# Side-chain changes in an antibody Fv against a Pseudomonas DUF600 protein

The starting design is an antibody Fv modelled across the strands and neighbouring loops of a DUF600 domain-containing protein from Pseudomonas. VH supplies most of the interface, while VL reaches over to a helix.

Target: MTEDKIYQRLGQLLVDEAPESAMRVIVDVELSPEDDHCQLLFDYVDGKGERDWFSPSSGEVDRIVMNSLVALRKLHRAQNLTAGLPAWNACEIAMDIVGGKLEIDFRYDETLYLQTD

Starting design: VH: QVQLVQSGAEVKKPGASVKVSCKASGYTSTFYYINWVRQAPRQGLEWMGMIKFSSGYPRYAQKFKDRVTMTRDTSTSTVYMELSSLRSEDTAVYYCARLNLRTYIKTGKDYWGQGTLVTVSS VL: DIVMTQTPLSLSVTPGQPASISCRSSESVVAFPGVQKLYWYLHKPGQPPQLLIYLASNRASGVPDRFSGSGSGTDFTLKISRVEAEDVGVYYCMQSLKSPYTFGGGTKVEIK

The two are predicted to dock like this:
């Protein structure tokens, strides 16, 4: 799956899951180094600029988000030639519901998955 | 090692506000949540909300949303919980905690503050 | 809100005998990829709550092996194979699948 197709799939999923009043959806993501666990927190911003949380309709949403992000990280790993570390371990997905634009801000924190935090 | 140290006990009148501090030490990352949990006398434990230290963005239990404010100060590694419009039923011990809620962390360890008694009486 | 119902409300146990505490949630607490977002705490007077079991069945650091957790979906159990004097306190289950995170009403464990 290409990077563009991954972004398209994530964008459509978030449009489908967004609360009716949402202008923007935000997903705060932590993805395990082993590609087998994630933490997802879903928020939306309404037309007044107020931010609140929501829950997705089912665990299928979580599965699709995680699998899409795993695929994306595999593509990034191949491009960036990182020596034994994931290309990133956290991100923020922001979907502009009205404009139809999805952006992902990737981060790497060495301590996020370590026992010695 | 991680430690959470809370501000001291407070006595308040109904209608007042209280602000409890929780200072974190021993952390090497800002990617953690500080949770607030309280226990009123003869009651169970009650989660009030949490704040992500890195962003300062809080999530509140709906019950408290109109009366609670959680903030953080990055320069002092301190989180604050302020509860306004106090009532007698808000008399409780208030705890800050870093809870082990992530599915991928291999060690099961929470970090809790010592608790702060807030007494609301006329 | 997910309601957590504990039974019994209290237990009086002879030292060395087993104890069993049940926790039932009003809806499934399973998160992808099949993880039970269920936790057990012991709360003793004058101390913060102590984590005993995380993700339904894993013992927390420093917790003796006489404590075990089991269950899935909506039905969960904490077992103490041999109750000791230091195990006295109030036991709580908690879910972290959905905000607000919610605790059970507690089970008080006493020694006969």
């Amino acid at each position: 799956m290409t990077e563009d197709k991954i972004y398209q799939r994530l964008g459509q999923l978030l449009v489908d899951e967004a609360p009716e009043s949402a202008m923007r959806v935000i997903v705060d993501v932590e993805l395990s180094p082993e590609d087998d666990h994630c933490q997802l927190l879903f928020d939306y911003v309404d037309g007044k600029g107020e931010r609140d949380w929501f829950s997705p309709s089912s665990g299928e949403v979580d599965r699709i988000v995680m699998n899409s992000l795993v695929a994306l990280r595999k593509l990034h790993r191949a491009q960036n030639l990182t020596a034994g570390l994931p290309a990133w371990n956290a991100c923020e997905i922001a979907m502009d519901i009205v404009g139809g634009k999805l952006e992902i801000d990737f981060r790497y924190d060495e301590t996020l998955y370590l026992q010695t935090d | 090692q991680v430690q959470l140290v809370q501000s001291g006990a407070e006595v308040k009148k109904p209608g007042a506000s209280v602000k409890v501090s929780c200072k974190a030490s021993g952390y090497t990352s800002t990617f953690y949540y500080i949770n607030w949990v309280r226990q009123a006398p003869r009651q169970g434990l009650e989660w009030m909300g949490m704040i992500k230290f890195s962003s300062g963005y809080p999530r509140y239990a709906q019950k408290f949303k109109d009366r609670v404010t959680m903030t953080r100060d990055t320069s002092t590694s301190t989180v604050y919980m302020e509860l306004s419009s106090l009532r007698s039923e808000d008399t409780a011990v208030y705890y800050c905690a870093r809870l082990n809620l992530r599915t991928y962390i291999k060690t099961g360890k929470d970090y809790w503050g010592q608790g702060t008694l807030v007494t609301v009486s006329s | 809100d997910i309601v957590m119902t504990q039974t019994p409300l209290s237990l009086s146990v002879t030292p060395g005998q087993p104890a069993s505490i049940s926790c039932r949630s009003s809806e499934s607490v399973v998160a992808f990829p099949g993880v039970q977002k269920l936790y057990w705490y012991l709360h003793k007077p004058g101390q913060p709550p102590q984590l005993l079991i995380y993700l339904a069945s894993n013992r927390a650091s420093g917790v003796p092996d006489r404590f075990s957790g089991s269950g899935s979906g909506t039905d969960f159990t904490l077992k103490i194979s041999r109750v000791e004097a230091e195990d006295v306190g109030v036991y709580y289950c908690m879910q972290s699948l959905k905000s607000p995170y919610t605790f059970g009403g507690g089970t008080k464990v006493e020694i006969k």

Numbering runs sequentially along each chain and follows no antibody scheme. Binder residues are marked VH or VL, and unmarked residues belong to the target.

On the strands, VH K52, VH R59 and VH R102 form salt bridges with D28, D43 and E30, respectively. The hydrophobic L41 and W53 lie against VH R59, with VL S99 also touching W53. VH Y104 sits among the loop residues S32, H37 and Y113, and VL F32 leans on the helix at R63 and M66.

Every structure and binding outcome here is computed, and none has been measured. Each design is compared with the baseline, the best design up to that point.

## VH R59I

VH R59I is a predicted regression from the baseline. The CDR-H2 arginine does two jobs, lying along L41 and W53 while its charged tip pairs with D43. Isoleucine is hydrophobic but has neither that reach nor that charge, which may explain the loss. The variant cannot be placed reliably on the target, so its contacts are unknown. The arginine stays.

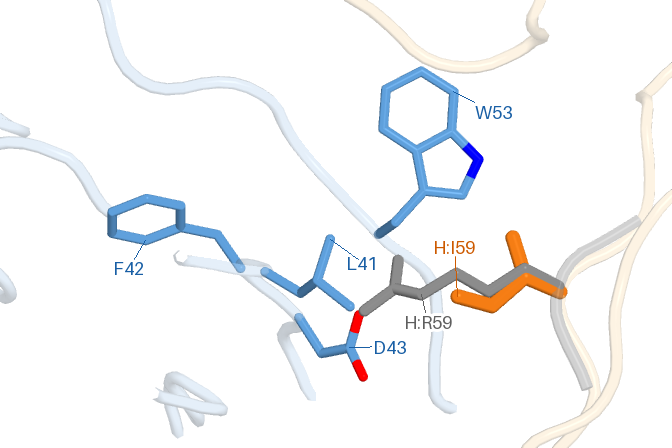
VH R59I, overlaid on the baseline pose near L41, D43 and W53, with the old side chain gray, the new one orange and target residues blue. Each close-up shows one of several predicted models, with close polar atoms joined by dashes; only those that persist from model to model count as bonds in the text.

## VH R102Q

With VH R102Q in place, predicted binding falls. This CDR-H3 arginine pairs with E30 on a target strand. Glutamine can donate hydrogen bonds but cannot form a salt bridge, so the missing charge is the likely cost, although the modelled pose is too uncertain to confirm it. The change is dropped.

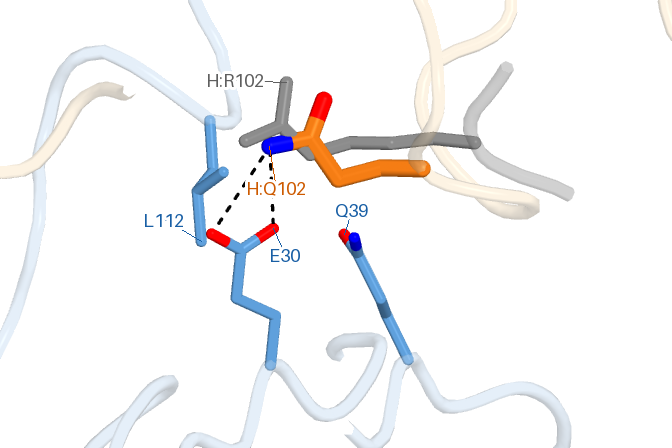
VH R102Q beside target E30, Q39 and L112.

## VL F32Y

Computationally, the design carrying VL F32Y binds less well than the baseline. The CDR-L1 phenylalanine rests against D62, R63 and M66. Tyrosine adds only a hydroxyl, which might crowd this surface or be buried without a partner. No dependable pose emerges to test either idea, and the starting design remains the baseline.

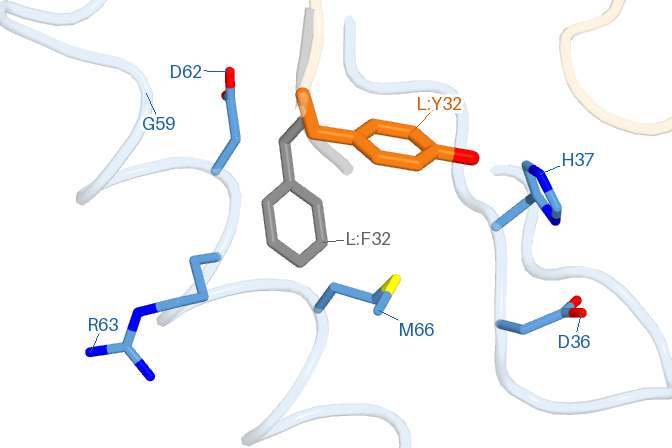
VL F32Y, overlaid on the baseline pose near target D62, R63 and M66.

## VH F31S/Y104W

VH F31S/Y104W is a large predicted improvement and becomes the baseline. In CDR-H1, the phenylalanine lying against R107 and D109 gives way to a serine that hydrogen-bonds to D109, a natural match for a charged surface.

In CDR-H3, tryptophan keeps the tyrosine's contacts with S32 and Y113 and, in place of H37, meets E30, P33, C38 and L112. Its side chain hydrogen-bonds to the L112 backbone, and its own backbone bonds to Q115. Nearby, VH T103 now touches and hydrogen-bonds to H37, the VH K106 backbone bonds to Q115, and VL P33 loses its hold on H37. The larger ring seems to fill the space between the loops better, but the two changes arrive together and neither can take the credit alone.

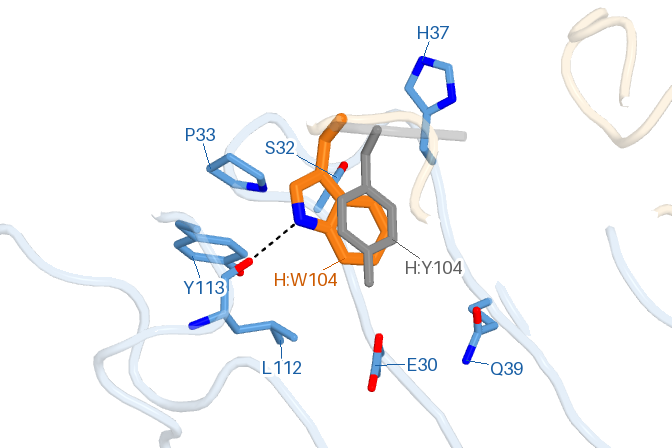
VH Y104W among target E30, S32, P33, H37, L112 and Y113.

## VH S31R

With VH S31R, modelled binding falls. Arginine replaces the serine's hydrogen bond to D109 with a salt bridge and close contact, but it also brings positive charge near R107. That repulsion, perhaps with the cost of ordering a long side chain, appears to outweigh the new pairing. A salt bridge has to be judged together with its neighbours. Serine is retained.

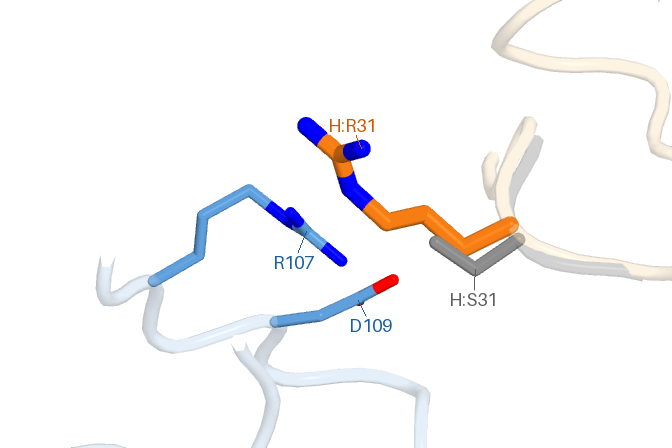
VH S31R beside target R107 and D109.

## VH R59F

The design carrying VH R59F is computed to bind far less well than the baseline. Phenylalanine still touches L41 but gives up both W53 and the salt bridge to D43. As with isoleucine, hydrophobic character alone seems a poor substitute where the target offers a greasy patch beside an acid. The change is set aside.

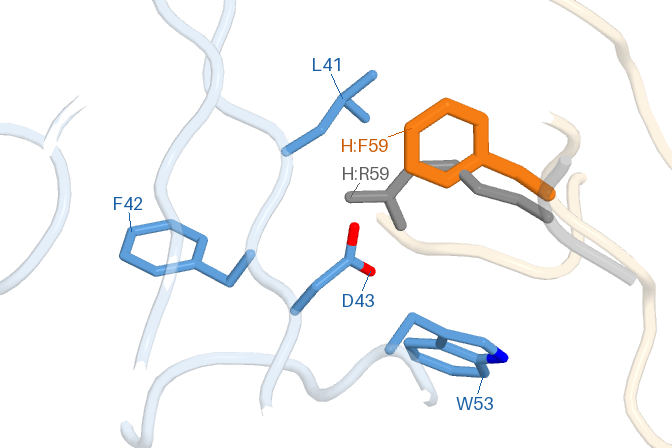
VH R59F near target L41, D43 and W53.

## VH Y57E/I105S

VH Y57E/I105S is a large predicted step back, and the baseline stands. The CDR-H2 tyrosine lies against R51 and hydrogen-bonds to its backbone. Glutamate forms a salt bridge with R51 but sits close to the similarly charged D43. In CDR-H3, the isoleucine only grazes the loop from L112 to Q115, and serine makes no lasting contact.

The pose also shifts: VH R102 leaves L112, and VH W104 loses both its contact with target P33 and its bond to the L112 backbone. Charge repulsion or a less well supported CDR-H3 could be responsible, and this design cannot separate them.

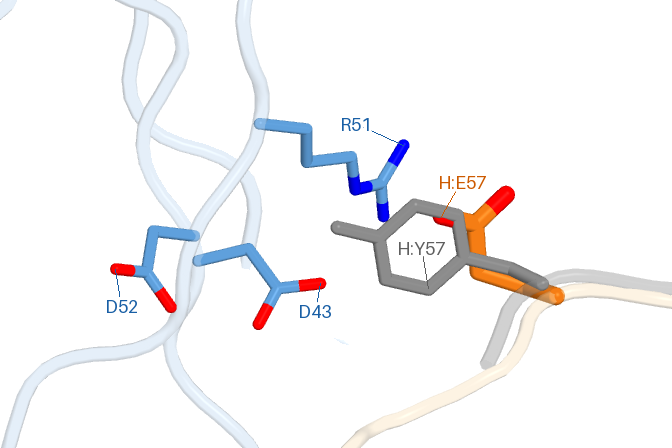
VH Y57E near target D43, R51 and D52.

## VH T103L/VL P33R

With VH T103L/VL P33R in place, predicted binding drops sharply. Leucine stays against H37 but lacks the threonine's hydrogen bond. The VL arginine touches D36, as the proline does, without forming a salt bridge, and VH I105 gains contact with Q115. These modest differences do not explain so large a loss. Neither change is kept.

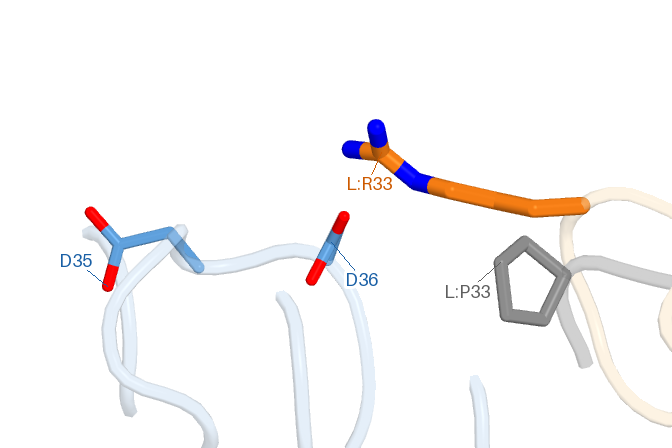
VL P33R beside target D35 and D36.

## VH Y57W

Computationally, VH Y57W binds comparably to the baseline. Tryptophan keeps the contact with R51 and loses the hydrogen bond to its backbone. Either that bond contributes little or the larger ring makes up for it. Tyrosine stays.

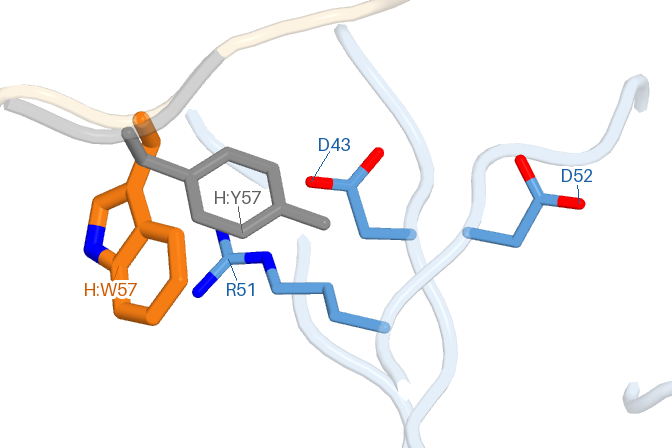
VH Y57W near target D43, R51 and D52.

## VH T103P/T107Q

VH T103P/T107Q is a predicted improvement, and both CDR-H3 changes enter the baseline. Proline rests against H37 without the threonine's hydrogen bond. Glutamine only brushes Q115, whereas the threonine it replaces sits against that residue and bonds to its backbone. VH I105 picks up Q115, and VH W104 loses C38.

The contacts do not account for the gain. Proline may hold the loop nearer its bound shape, though neither change is tested alone. Since this design also gives up the H37 hydrogen bond, that loss by itself is an unlikely explanation for the result with VH T103L/VL P33R.

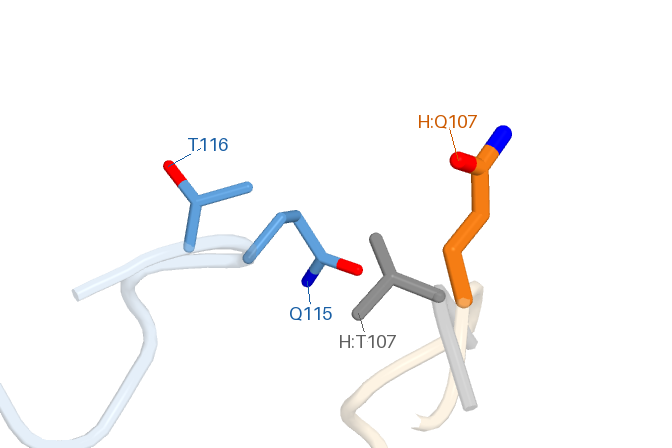
VH T107Q beside target Q115 and T116.

## VH Y57V/K106S

With VH Y57V/K106S, predicted binding stays level, so the baseline is unchanged. Valine touches R51 as the tyrosine does. Serine preserves the lysine's backbone hydrogen bond to Q115 and adds one from its side chain, while VH I105 slips off Q115. The effects could cancel, but together with VH Y57W this suggests that the contact with R51 tolerates uncharged side chains of quite different sizes.

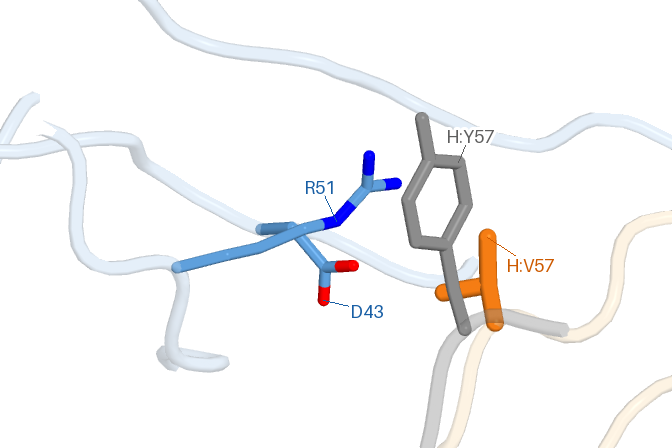
VH Y57V near target D43 and R51.

## VL F32V

In the model, the design carrying VL F32V binds much less well than the baseline. Phenylalanine spans R63, M66 and N67 on the helix, whereas valine reaches only M66. The losses spread: VL P33 leaves D36, VH V2 leaves D117, and the VH W104 backbone loses its bond to Q115. The ring probably helps seat the whole Fv, and the tyrosine result suggests that its nonpolar edge matters as well as its size. Phenylalanine is retained.

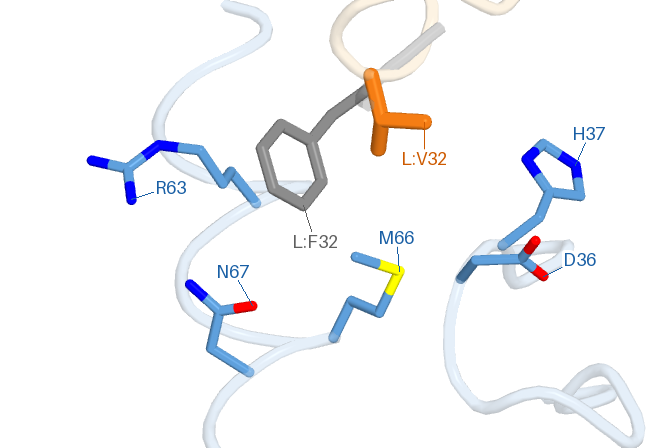
VL F32V near target R63, M66 and N67.

## VH R59N

VH R59N is a predicted regression and is not carried forward. Asparagine touches W53 but loses L41 and the D43 salt bridge. Elsewhere, VH Y27 gains D117, VH W104 regains C38 and VH Q107 settles against Q115, while VH I105 leaves it. Isoleucine, phenylalanine and asparagine all fall short here, most simply because none combines a long aliphatic stem with a positive tip.

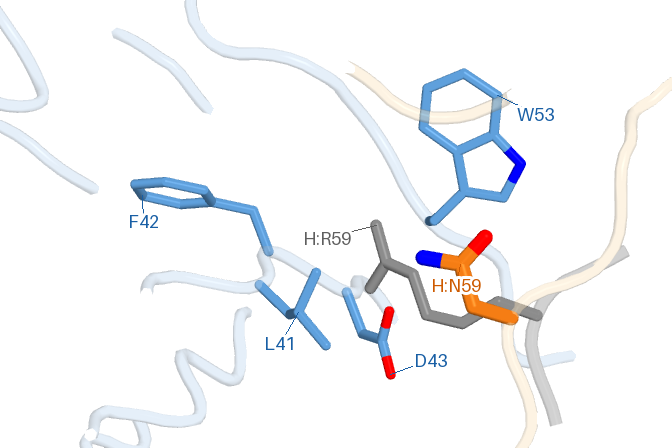
VH R59N near target L41, D43 and W53.

## VL S99L

With VL S99L in place, predicted binding rises, and this design becomes the baseline. The CDR-L3 serine touches only W53, while leucine covers both W53 and L41. Fuller burial of this hydrophobic patch is the likely benefit. Alongside it, VH Y57 gains contact with D43, and VH R59 comes near the positive R51, apparently at a tolerable cost.

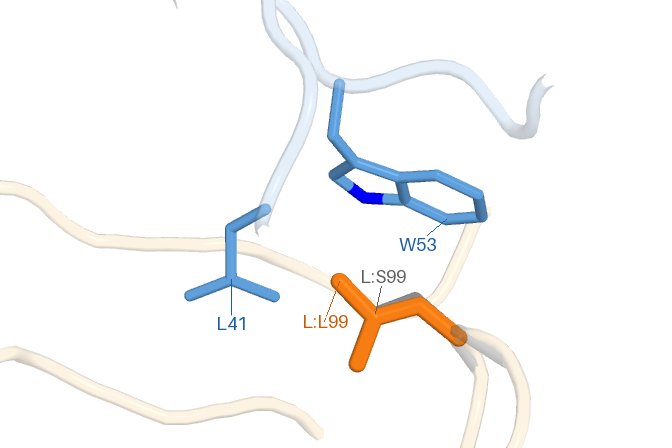
VL S99L beside target L41 and W53.

## VL P33Q

The design carrying VL P33Q is computed to bind about as well as the baseline. The CDR-L1 proline only skims D36, H37 and M66, and glutamine makes firmer contact with M66. VL F32 exchanges N67 for D62, and VH K65 comes to rest against D52. This looks like a rearrangement with no net benefit, and proline stays.

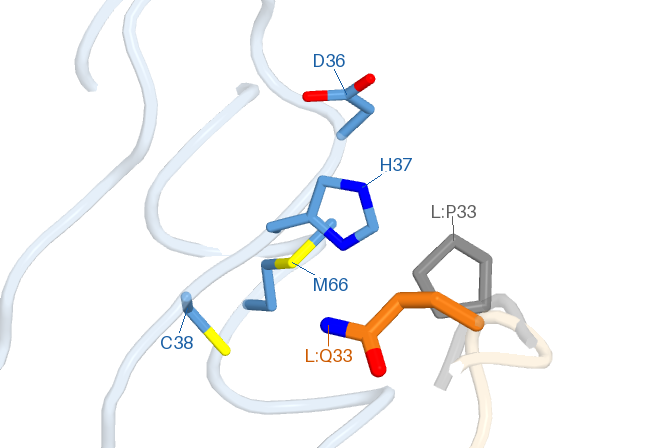
VL P33Q near target D36, H37 and M66.

## The resulting design and what the target wants

The best design overall carries VH F31S/T103P/Y104W/T107Q and VL S99L. It is predicted to bind far better than the starting design, and its interface is modelled with confidence.

Final design: VH: QVQLVQSGAEVKKPGASVKVSCKASGYTSTSYYINWVRQAPRQGLEWMGMIKFSSGYPRYAQKFKDRVTMTRDTSTSTVYMELSSLRSEDTAVYYCARLNLRPWIKQGKDYWGQGTLVTVSS VL: DIVMTQTPLSLSVTPGQPASISCRSSESVVAFPGVQKLYWYLHKPGQPPQLLIYLASNRASGVPDRFSGSGSGTDFTLKISRVEAEDVGVYYCMQSLKLPYTFGGGTKVEIK

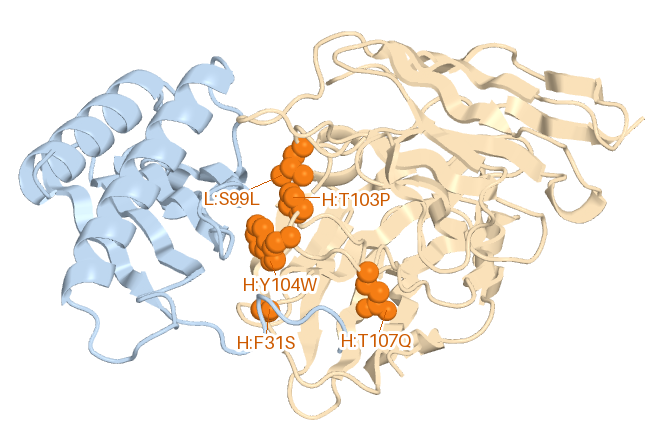
The whole final complex, with the target pale blue, the binder pale orange and side chains that differ from the start shown as orange spheres.

The predictions favor long, positive side chains facing the acidic strands, notably VH R59 at D43 and VH R102 at E30. They also favor hydrophobic cover for L41 and W53, supplied by VL L99 and the stem of VH R59, and a phenylalanine at VL 32 against the helix. At the target's loops, the preferred combinations are a broad tryptophan at VH 104 with a small, polar serine at VH 31, and proline at VH 103 with glutamine at VH 107, each gain seen only as a pair. VH 57 appears flexible among the uncharged residues tried, and VL 33 accepts proline or glutamine.

The same predictions argue against replacing either of those arginines, shrinking or hydroxylating VL F32, or combining VH T103L with VL P33R. They also suggest caution with new charges where the target has opposite charges side by side, as at R107 and D109 or D43 and R51, because a salt bridge to one can bring repulsion from the other.